# Substitutions in an antibody Fv modelled against a glycerotoxin Sushi domain

The starting design is an antibody Fv that sits against strands and loops of the Sushi domain of glycerotoxin paralog 1 from Glycera tridactyla.

Target sequence: VECEPLTLANGKVQSNKGSWIFGSRALFTCDDQARSVLDGPSYITCNLDAAGLTASWSGTSPTCQN

Starting design: VH: QVQLVQSGAEVKKPGSSVKVSCKASGYTFTNYDINWVRQAPGQGLEYLGIIAPDLGKANYNEKFKGRVTITADKSTSTAYMELSSLRSEDTAVYYCARVPTKPWQDTGNSYVWGQGTMVTVSS VL: DVVMTQSPLSLPVTLGQPASISCRSSQSLLLDDGNTYLYWFQQRPGQSPRRLIYQVSNRASGVPDRFSGSGSGTDFTLKISRVEAEDVGVYYCMQNRYGIYTFGQGTKLEIK

Computed backbone of the complex, before any changes:
């Protein structure tokens, strides 16, 4: 069971497990760290839903703000 | 005023089936899952299965797979549990319970229980 | 399957004294998402169960602060700091690992 893939405008999203399987973390980094900052969490987690049939991200993706 | 109201008590003969309803009100039905649990007289709680009404799909305790069917009707905000091939050991109070679809986002008032439905299987 | 084992199964307690109920799981309830899915329920005589504690230590709405939960991994405890007459009933731990729910056998709390 996997979460939907994420993207980050002007940044990168990396899985700590190489996939979006439940239990993985999506790690966020902005491309231009001198000119922009991450507004929101530095990572979110792929969590299993109550019925065990689907998975959802623990929170909302951040944005890269100048 | 979240409520789960279950159908009335049933007396059944061995080998027959029973279908218990659980009508939800006071919340958006598809935003939560519905759990089914039973309790034989003097005994503990036993999980039967869960349905995600938004998906229309259920997951079952393996012990009951093949005998239990859990469904939901979004238009009436009602979940159903049907147990077939009844035997005396199935005599129990059957409960539905609302549970959060996202357990990590659970709150103090996410869990709500129905009043229970007594099913008696007499031989 | 995850087996939940409670002790004691019967707990006579003097009014006003503390009570402690143990719950052990056959596998860790800490999932890779960093959350621990352990719950406690109370069932008073003749009533539907009600939830006391969710995710190890969080009290459900309306639950008095004399109830507390603790533990990690496979070992968990429900404590009642001062038992009152209304606390009579059966207490269950429960886990929700991988969408399959299992309960402990129950601990019957009685006033002696």
């Amino acid at each position: 069971v996997e979460c939907e893939p994420l993207t980050l405008a002007n940044g990168k999203v990396q899985s700590n497990k190489g996939s979006w399987i439940f239990g993985s973390r999506a790690l966020f980094t902005c491309d231009d760290q001198a000119r922009s900052v991450l507004d929101g969490p530095s990572y979110i987690t792929c969590n299993l839903d109550a019925a065990g049939l689907t998975a959802s991200w623990s929170g909302t993706s951040p944005t890269c703000q100048n | 005023q979240v409520q789960l109201v279950q159908s009335g008590a049933e007396v059944k003969k061995p080998g027959s089936s029973v279908k218990v309803s659980c009508k939800a009100s006071g919340y958006t039905f598809t935003n939560y899952d519905i759990n089914w649990v039973r309790q034989a007289p003097g005994q503990g709680l036993e999980y039967l299965g869960i349905i995600a009404p938004d998906l229309g799909k259920a997951n079952y305790n393996e012990k009951f797979k093949g005998r239990v069917t859990i469904t939901a009707d979004k238009s009436t905000s009602t979940a159903y549990m049907e147990l077939s091939s009844l035997r005396s050991e199935d005599t129990a109070v059957y409960y539905c319970a609302r549970v959060p679809t996202k357990p990590w986002q659970d709150t103090g008032n996410s869990y709500v229980w129905g009043q229970g439905t007594m099913v008696t299987v007499s031989s | 399957d995850v087996v939940m084992t409670q002790s004691p199964l019967s707990l006579p307690v003097t009014l006003g004294q503390p009570a402690s109920i143990s719950c052990r799981s056959s596998q860790s309830l800490l999932l890779d998402d960093g959350n621990t899915y352990l719950y406690w329920f109370q069932q008073r005589p003749g009533q539907s169960p009600r939830r006391l504690i969710y995710q190890v230590s969080n009290r459900a709405s309306g639950v008095p602060d004399r109830f507390s939960g603790s533990g990690s991994g496979t070992d968990f405890t429900l404590k009642i700091s001062r038992v009152e007459a209304e606390d009579v009933g059966v207490y269950y731990c429960m886990q929700n690992r991988y969408g399959i729910y299992t309960f402990g056998q129950g601990t019957k709390l009685e006033i002696k």

Heavy and light chain residues carry the prefixes H: and L:, and target residues have none. Numbering is sequential along each chain. All structures and outcomes are computed, and none is confirmed by experiment.

The heavy chain gathers around the target loop containing A50 and A51. H:I50 rests on both alanines, while H:N59 hydrogen bonds to the A51 backbone and lies against L53. In CDR-H3, H:T101 shares a backbone-to-backbone hydrogen bond with A50, H:P103 covers D49 and A50, and H:W104 spans N47, L48, D49, S56 and S58. From the light chain, L:D32 forms a salt bridge with K17 and meets G23, L:D33 leans on N47, and L:Y98 contacts F22 and L48.

Each mutant is built on and compared with the current lead, initially the starting design.

## T to I at position H:101

H:T101 holds A50 through its backbone, and isoleucine keeps its branched shape while removing the hydroxyl. The mutant is predicted to bind the target about as tightly as the current lead. Its placement is uncertain, so the fate of the hydrogen bond is unknown. Threonine stays.

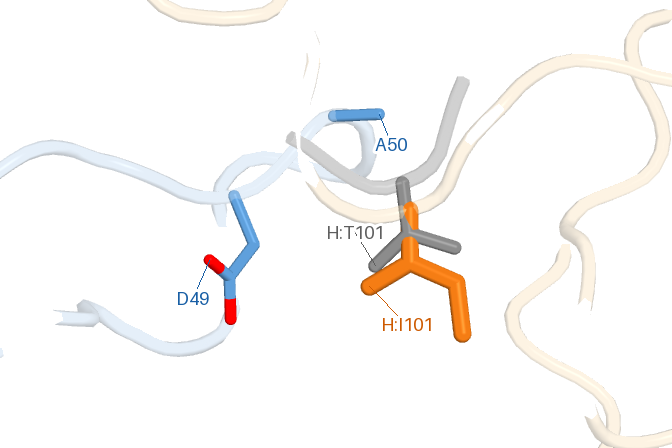
T to I at position H:101, with the old side chain in gray, the new one in orange, and target residues D49 and A50 in blue. These views use one predicted model apiece and draw its polar contacts as dashes; the discussion ignores those that don't recur across predictions.

## N to L at position L:35

L:N35 in CDR-L1 only grazes N47. Following its replacement by leucine, the modelled complex is less stable. No reliable pose emerges to show why losing this polar amide matters, and the substitution is dropped.

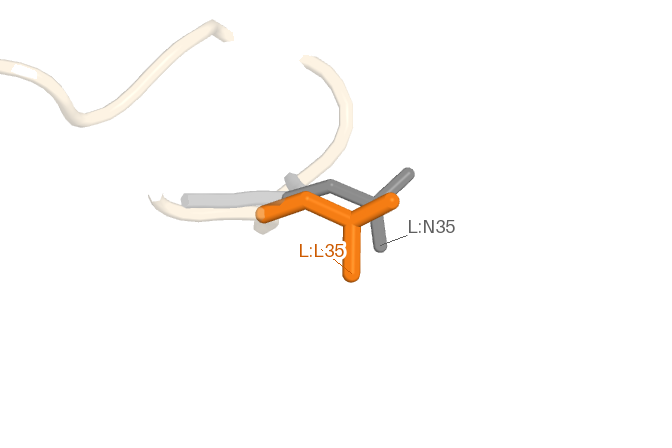
N to L at position L:35, with the old binder laid onto the new pose and no target residue close enough to draw.

## D to R at position H:54

H:D54 in CDR-H2 has no consistent contact with the target. Substituting the longer, oppositely charged arginine improves predicted affinity, and this mutant becomes the current lead. H:R54 merely brushes T54, so the gain may be electrostatic, with a positive charge replacing a negative one near the acidic D49.

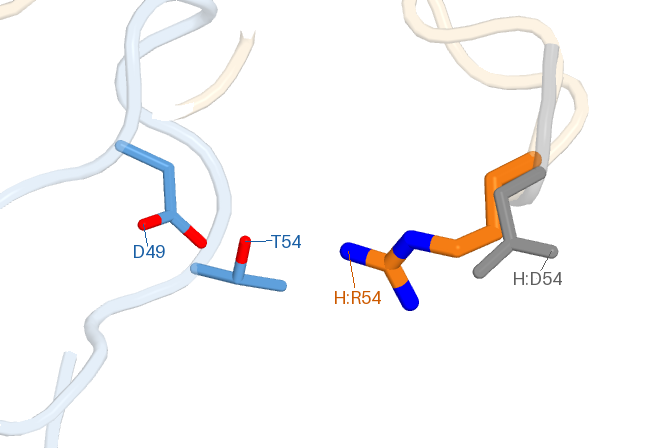
D to R at position H:54, with target residues D49 and T54.

## T to I at position H:101, alongside H:R54

Isoleucine again replaces H:T101, the backbone partner of A50, now with H:R54 present. Where this substitution is made, computed affinity falls sharply, and the current lead is retained. The pose is again uncertain, so contacts cannot explain the difference from the earlier result.

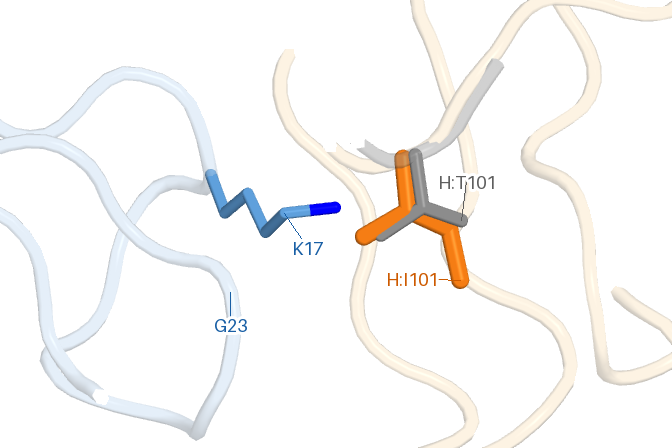
T to I at position H:101, with the old binder laid onto the new pose and target residues K17 and G23.

## Q to R at position H:105

H:Q105 in CDR-H3 lightly touches S58. The change to arginine is roughly neutral for predicted binding and is not kept. Arginine finds no lasting partner, H:P103 leaves D49, and L:D32 loses both K17 and G23. That these losses are tolerated suggests the K17 salt bridge is not essential.

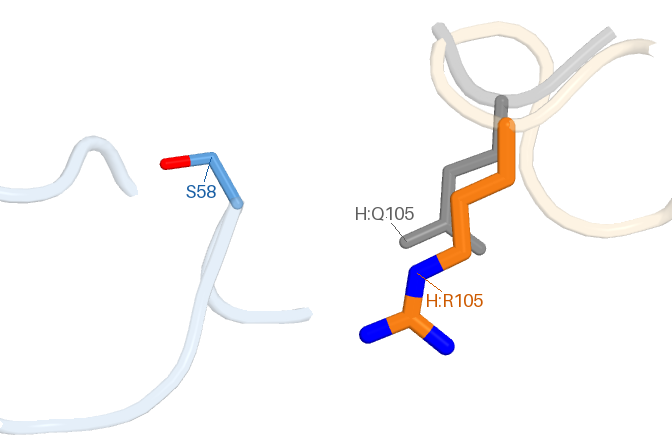
Q to R at position H:105, with target residue S58.

## I to W at position H:50

H:I50 in CDR-H2 lies against A50 and A51. Grafting tryptophan onto the current lead here greatly loosens its modelled grip, so isoleucine stays. The mutant cannot be placed with confidence, perhaps because the bulky indole takes up the space that receives the two alanines.

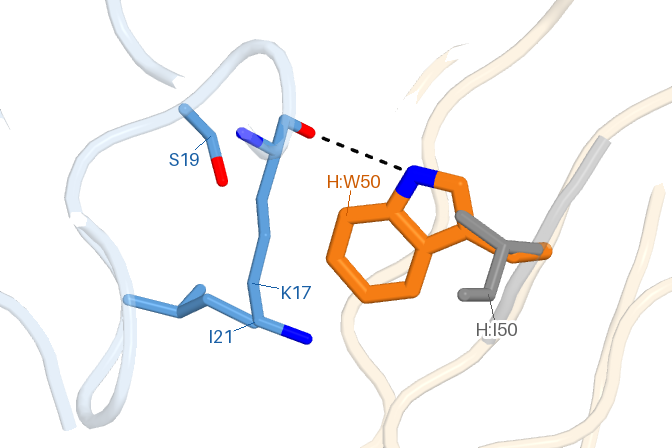
I to W at position H:50, with the old binder laid onto the new pose and target residues K17, S19 and I21.

## D to N at position L:33

In the current lead, L:D33 of CDR-L1 rests on T45 and N47. With asparagine here, the Fv is predicted to bind more tightly, and the substitution is carried forward. L:N33 gives up the T45 contact but stays against N47 and now hydrogen bonds to it. The likely advantage is that an amide, unlike a carboxylate of similar size, can donate hydrogen bonds as well as accept them.

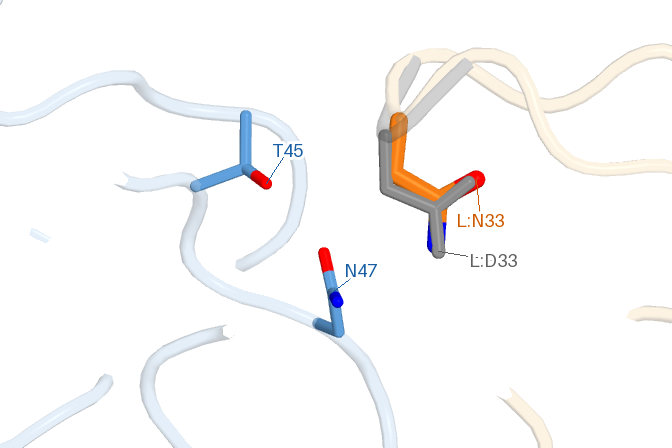
D to N at position L:33, with target residues T45 and N47.

## K to N at position H:102

H:K102 in CDR-H3 makes only glancing contact with D49 and S56. Following substitution by asparagine, the complex is predicted to be far less stable, and lysine is retained. No dependable pose is found. Lysine may matter by offsetting the charge of D49 or by supporting the shape of its own loop.

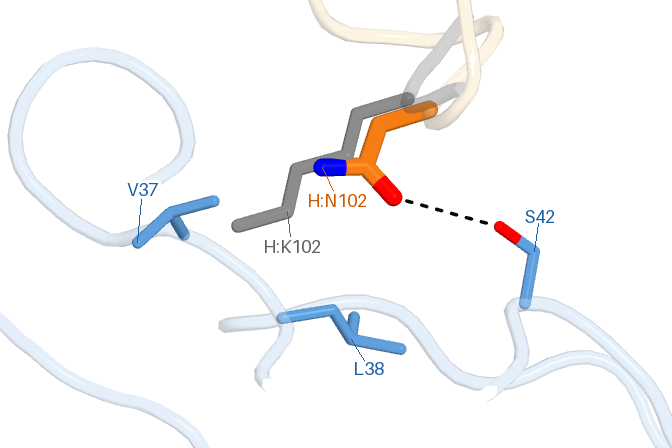
K to N at position H:102, with the old binder laid onto the new pose and target residues V37, L38 and S42.

## A to L at position H:58

H:A58 in CDR-H2 just reaches L53. Enlarging it to leucine weakens predicted affinity, and the mutant is set aside. Leucine still only skims L53, and its neighbour H:N59 stops packing there, although L:Y101 gains contact with A50. The added bulk may disturb the local fit without burying useful surface.

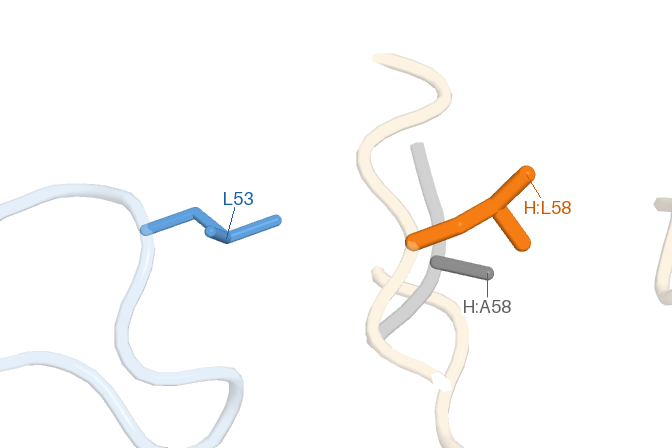
A to L at position H:58, with target residue L53.

## D to L at position H:33

H:D33 in CDR-H1 sits at the fringe of A50 and A51. Where leucine replaces it, computed affinity is essentially preserved. H:L33 settles onto both alanines and L:N96 gains a hydrogen bond to the A50 backbone, but H:I50 loses A50, H:N59 loses L53 and H:W104 loses S56. Gains and losses appear to cancel, and aspartate stays.

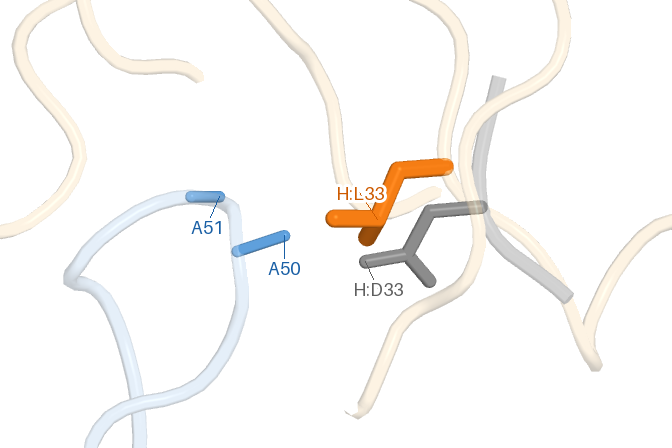
D to L at position H:33, with target residues A50 and A51.

## N to W at position H:59

H:N59 in CDR-H2 hydrogen bonds to the A51 backbone and contacts L53. The change to tryptophan badly hurts predicted binding and is discarded. The mutant has no well-defined placement. A large ring probably cannot reproduce the small amide's bond to the target backbone.

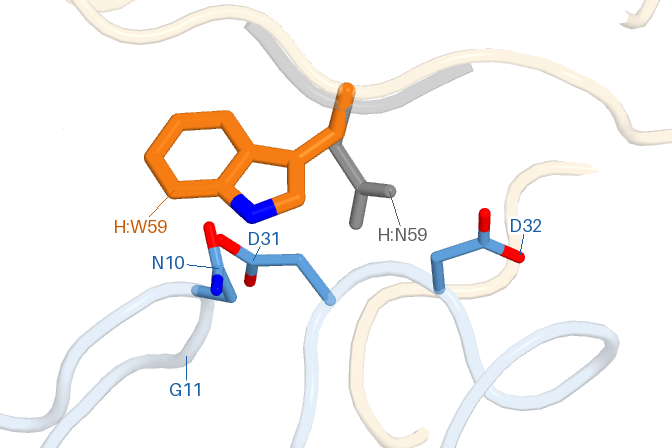
N to W at position H:59, with the old binder laid onto the new pose and target residues N10, G11, D31 and D32.

## N to L at position L:96

L:N96 in CDR-L3 has marginal contact with A50. Placing leucine here improves the Fv's modelled grip, and this mutant becomes the current lead. L:L96 touches A50 just as lightly, so contacts do not explain the gain. A nonpolar side chain may simply be a better neighbour for the alanine methyl group.

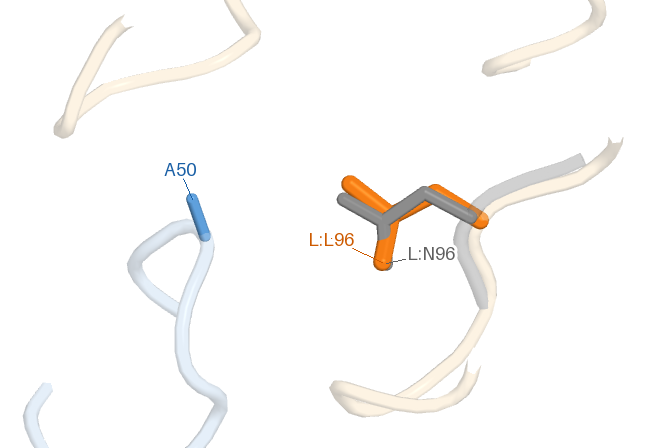
N to L at position L:96, with target residue A50.

## W to L at position H:104

H:W104 stretches across N47, S56 and S58 in the current lead. With leucine in its place, the Fv is expected to bind far more loosely, so tryptophan stays. H:L104 holds only N47, while L:D32 comes off G23 and L:N33 no longer packs against N47. The broad indole seems both to cover this surface and to help seat CDR-L1.

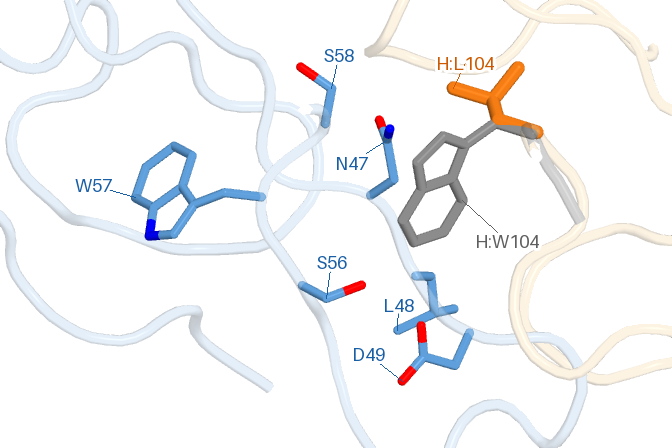
W to L at position H:104, with target residues N47, L48, D49, S56, W57 and S58.

## D to V at position H:33

Valine now replaces H:D33, which grazes A50 and A51. Following this substitution, the modelled complex is much less stable, and the current lead stands. H:V33 brushes only A50, and H:I50 loses that residue. New contacts from H:W104 to D49 and from L:D32 to R25 do not compensate. Since leucine is tolerated, valine's short, branched shape is a likelier cause than lost charge, although the two mutants also differ at position L:96.

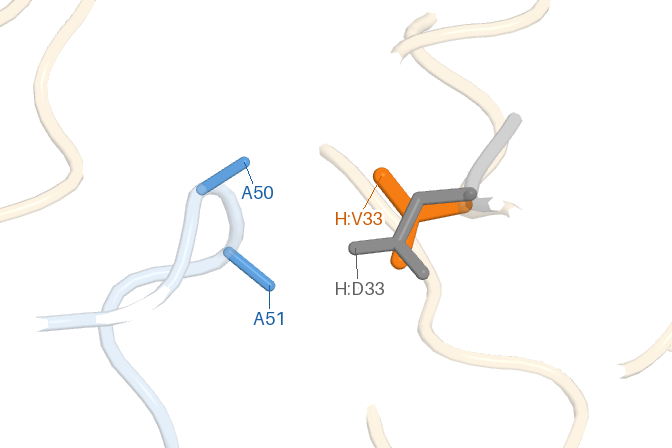
D to V at position H:33, with target residues A50 and A51.

## P to Y at position H:103

H:P103 lies over D49 and A50. Replacing it with tyrosine greatly weakens predicted affinity, and proline is kept. The contacts alone suggest otherwise: tyrosine retains both partners, adds L48 and hydrogen bonds to its backbone, while H:K102 gains S56 and H:W104 gains D49. Proline's rigid ring may hold CDR-H3 in a shape worth more than these additions.

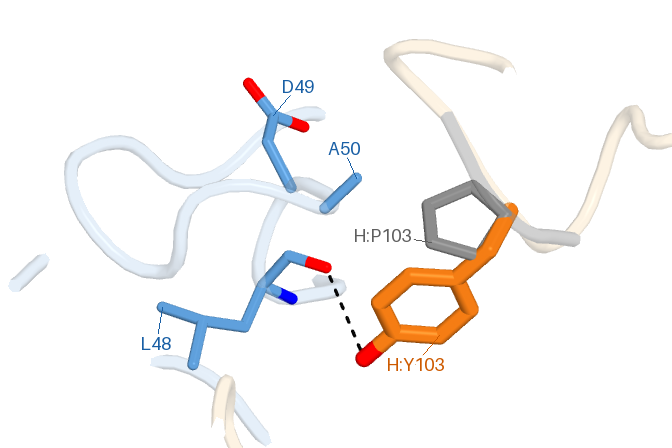
P to Y at position H:103, with target residues L48, D49 and A50.

## T to I at position H:101, alongside H:R54, L:N33 and L:L96

H:T101 still pairs with the A50 backbone. Where isoleucine is introduced in this background, predicted affinity holds about level, and threonine remains. The backbone bond survives, H:I101 and H:W104 both gain contact with D49, and H:R54 hydrogen bonds to T54. L:Y101, however, loses a hydrogen bond to the A50 backbone, which may offset those gains.

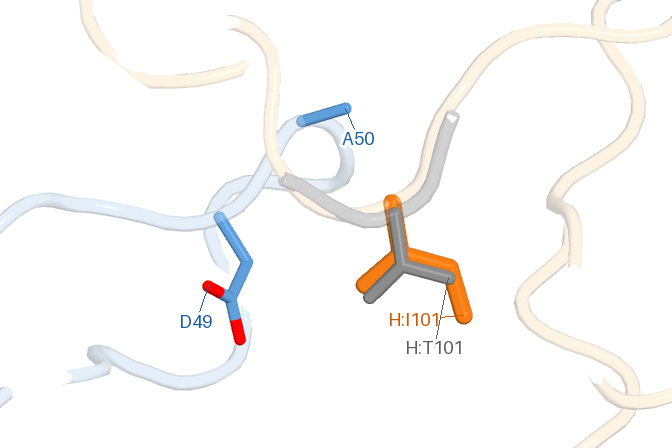
T to I at position H:101, with target residues D49 and A50.

## N to L at position H:59

H:N59 bonds to the A51 backbone and rests on L53, and leucine offers a similar size without the amide. This change severely hurts computed binding and is not adopted. Leucine keeps L53 but loses the hydrogen bond, a loss apparently not repaid when H:R54 forms a salt bridge with D49 and H:W104 also reaches that residue. Together with the tryptophan mutant, this points to the amide as the important feature.

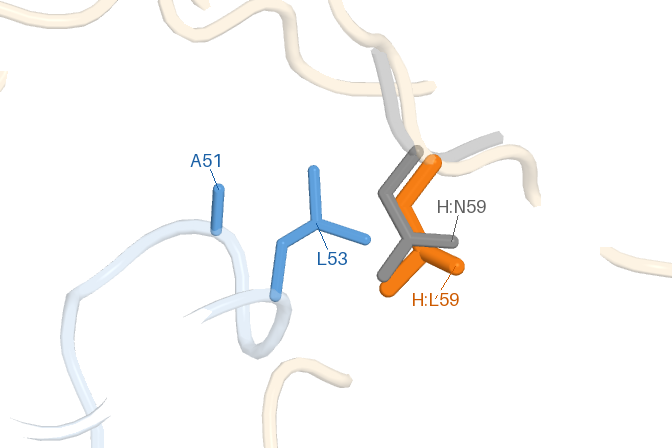
N to L at position H:59, with target residues A51 and L53.

## P to I at position H:100

H:P100 in CDR-H3 makes faint contact with A50. Grafting isoleucine onto the current lead here loosens its predicted grip, so proline stays. The A50 contact remains faint and H:W104 gains D49, neither of which explains the decline. This proline, too, may help set the loop's conformation.

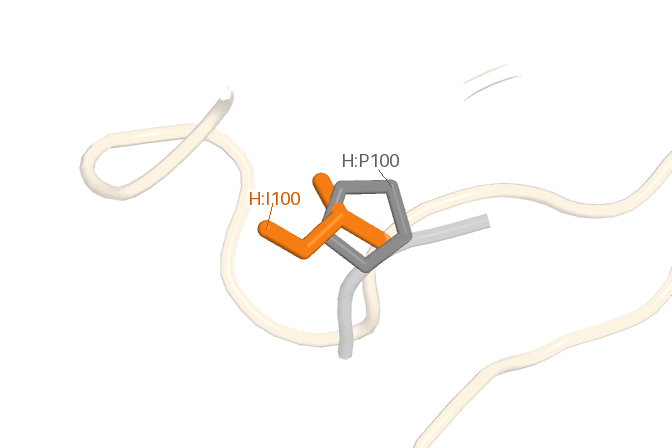
P to I at position H:100, with no target residue close enough to draw.

## The resulting design and what the target favors

The best design combines D to R at position H:54, D to N at position L:33 and N to L at position L:96.

Final design: VH: QVQLVQSGAEVKKPGSSVKVSCKASGYTFTNYDINWVRQAPGQGLEYLGIIAPRLGKANYNEKFKGRVTITADKSTSTAYMELSSLRSEDTAVYYCARVPTKPWQDTGNSYVWGQGTMVTVSS VL: DVVMTQSPLSLPVTLGQPASISCRSSQSLLLDNGNTYLYWFQQRPGQSPRRLIYQVSNRASGVPDRFSGSGSGTDFTLKISRVEAEDVGVYYCMQLRYGIYTFGQGTKLEIK

It is predicted to bind far better than the starting design, with moderate confidence in the modelled interface. Most original contacts persist, though H:W104 no longer packs against L48 or D49. New hydrogen bonds link L:N33 to N47 and L:Y101 to the A50 backbone.

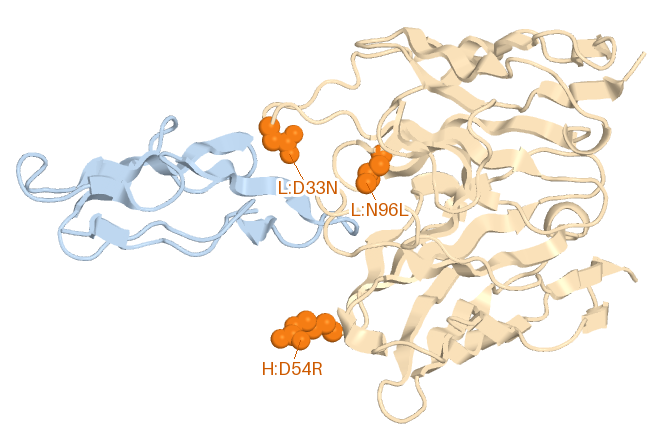
The whole final complex, with the target in pale blue, the binder in pale orange and side chains that differ from the start as orange spheres.

The predictions favor a binder that fits closely around A50 and A51 and hydrogen bonds to their backbone, using an amide at H:N59, the main chain of H:T101, and L:Y101. Aliphatic H:I50 and rigid H:P103 supply the packing. The adjoining strands suit a broad aromatic at H:W104 and a neutral amide at L:N33. L:Y98 and L:D32 complete the interface, although no substitution tests them.

At the margins, the predictions prefer positive charge at H:R54 and H:K102, leucine at L:L96, and the original H:P100, H:A58 and L:N35. Position H:33 accepts aspartate or leucine but fares poorly with valine, and isoleucine at position H:101 is neutral at best. The main changes to avoid are adding aromatic bulk around the alanine loop, removing the H:N59 amide, shrinking H:W104 and replacing the CDR-H3 prolines, even when the replacement makes more contacts.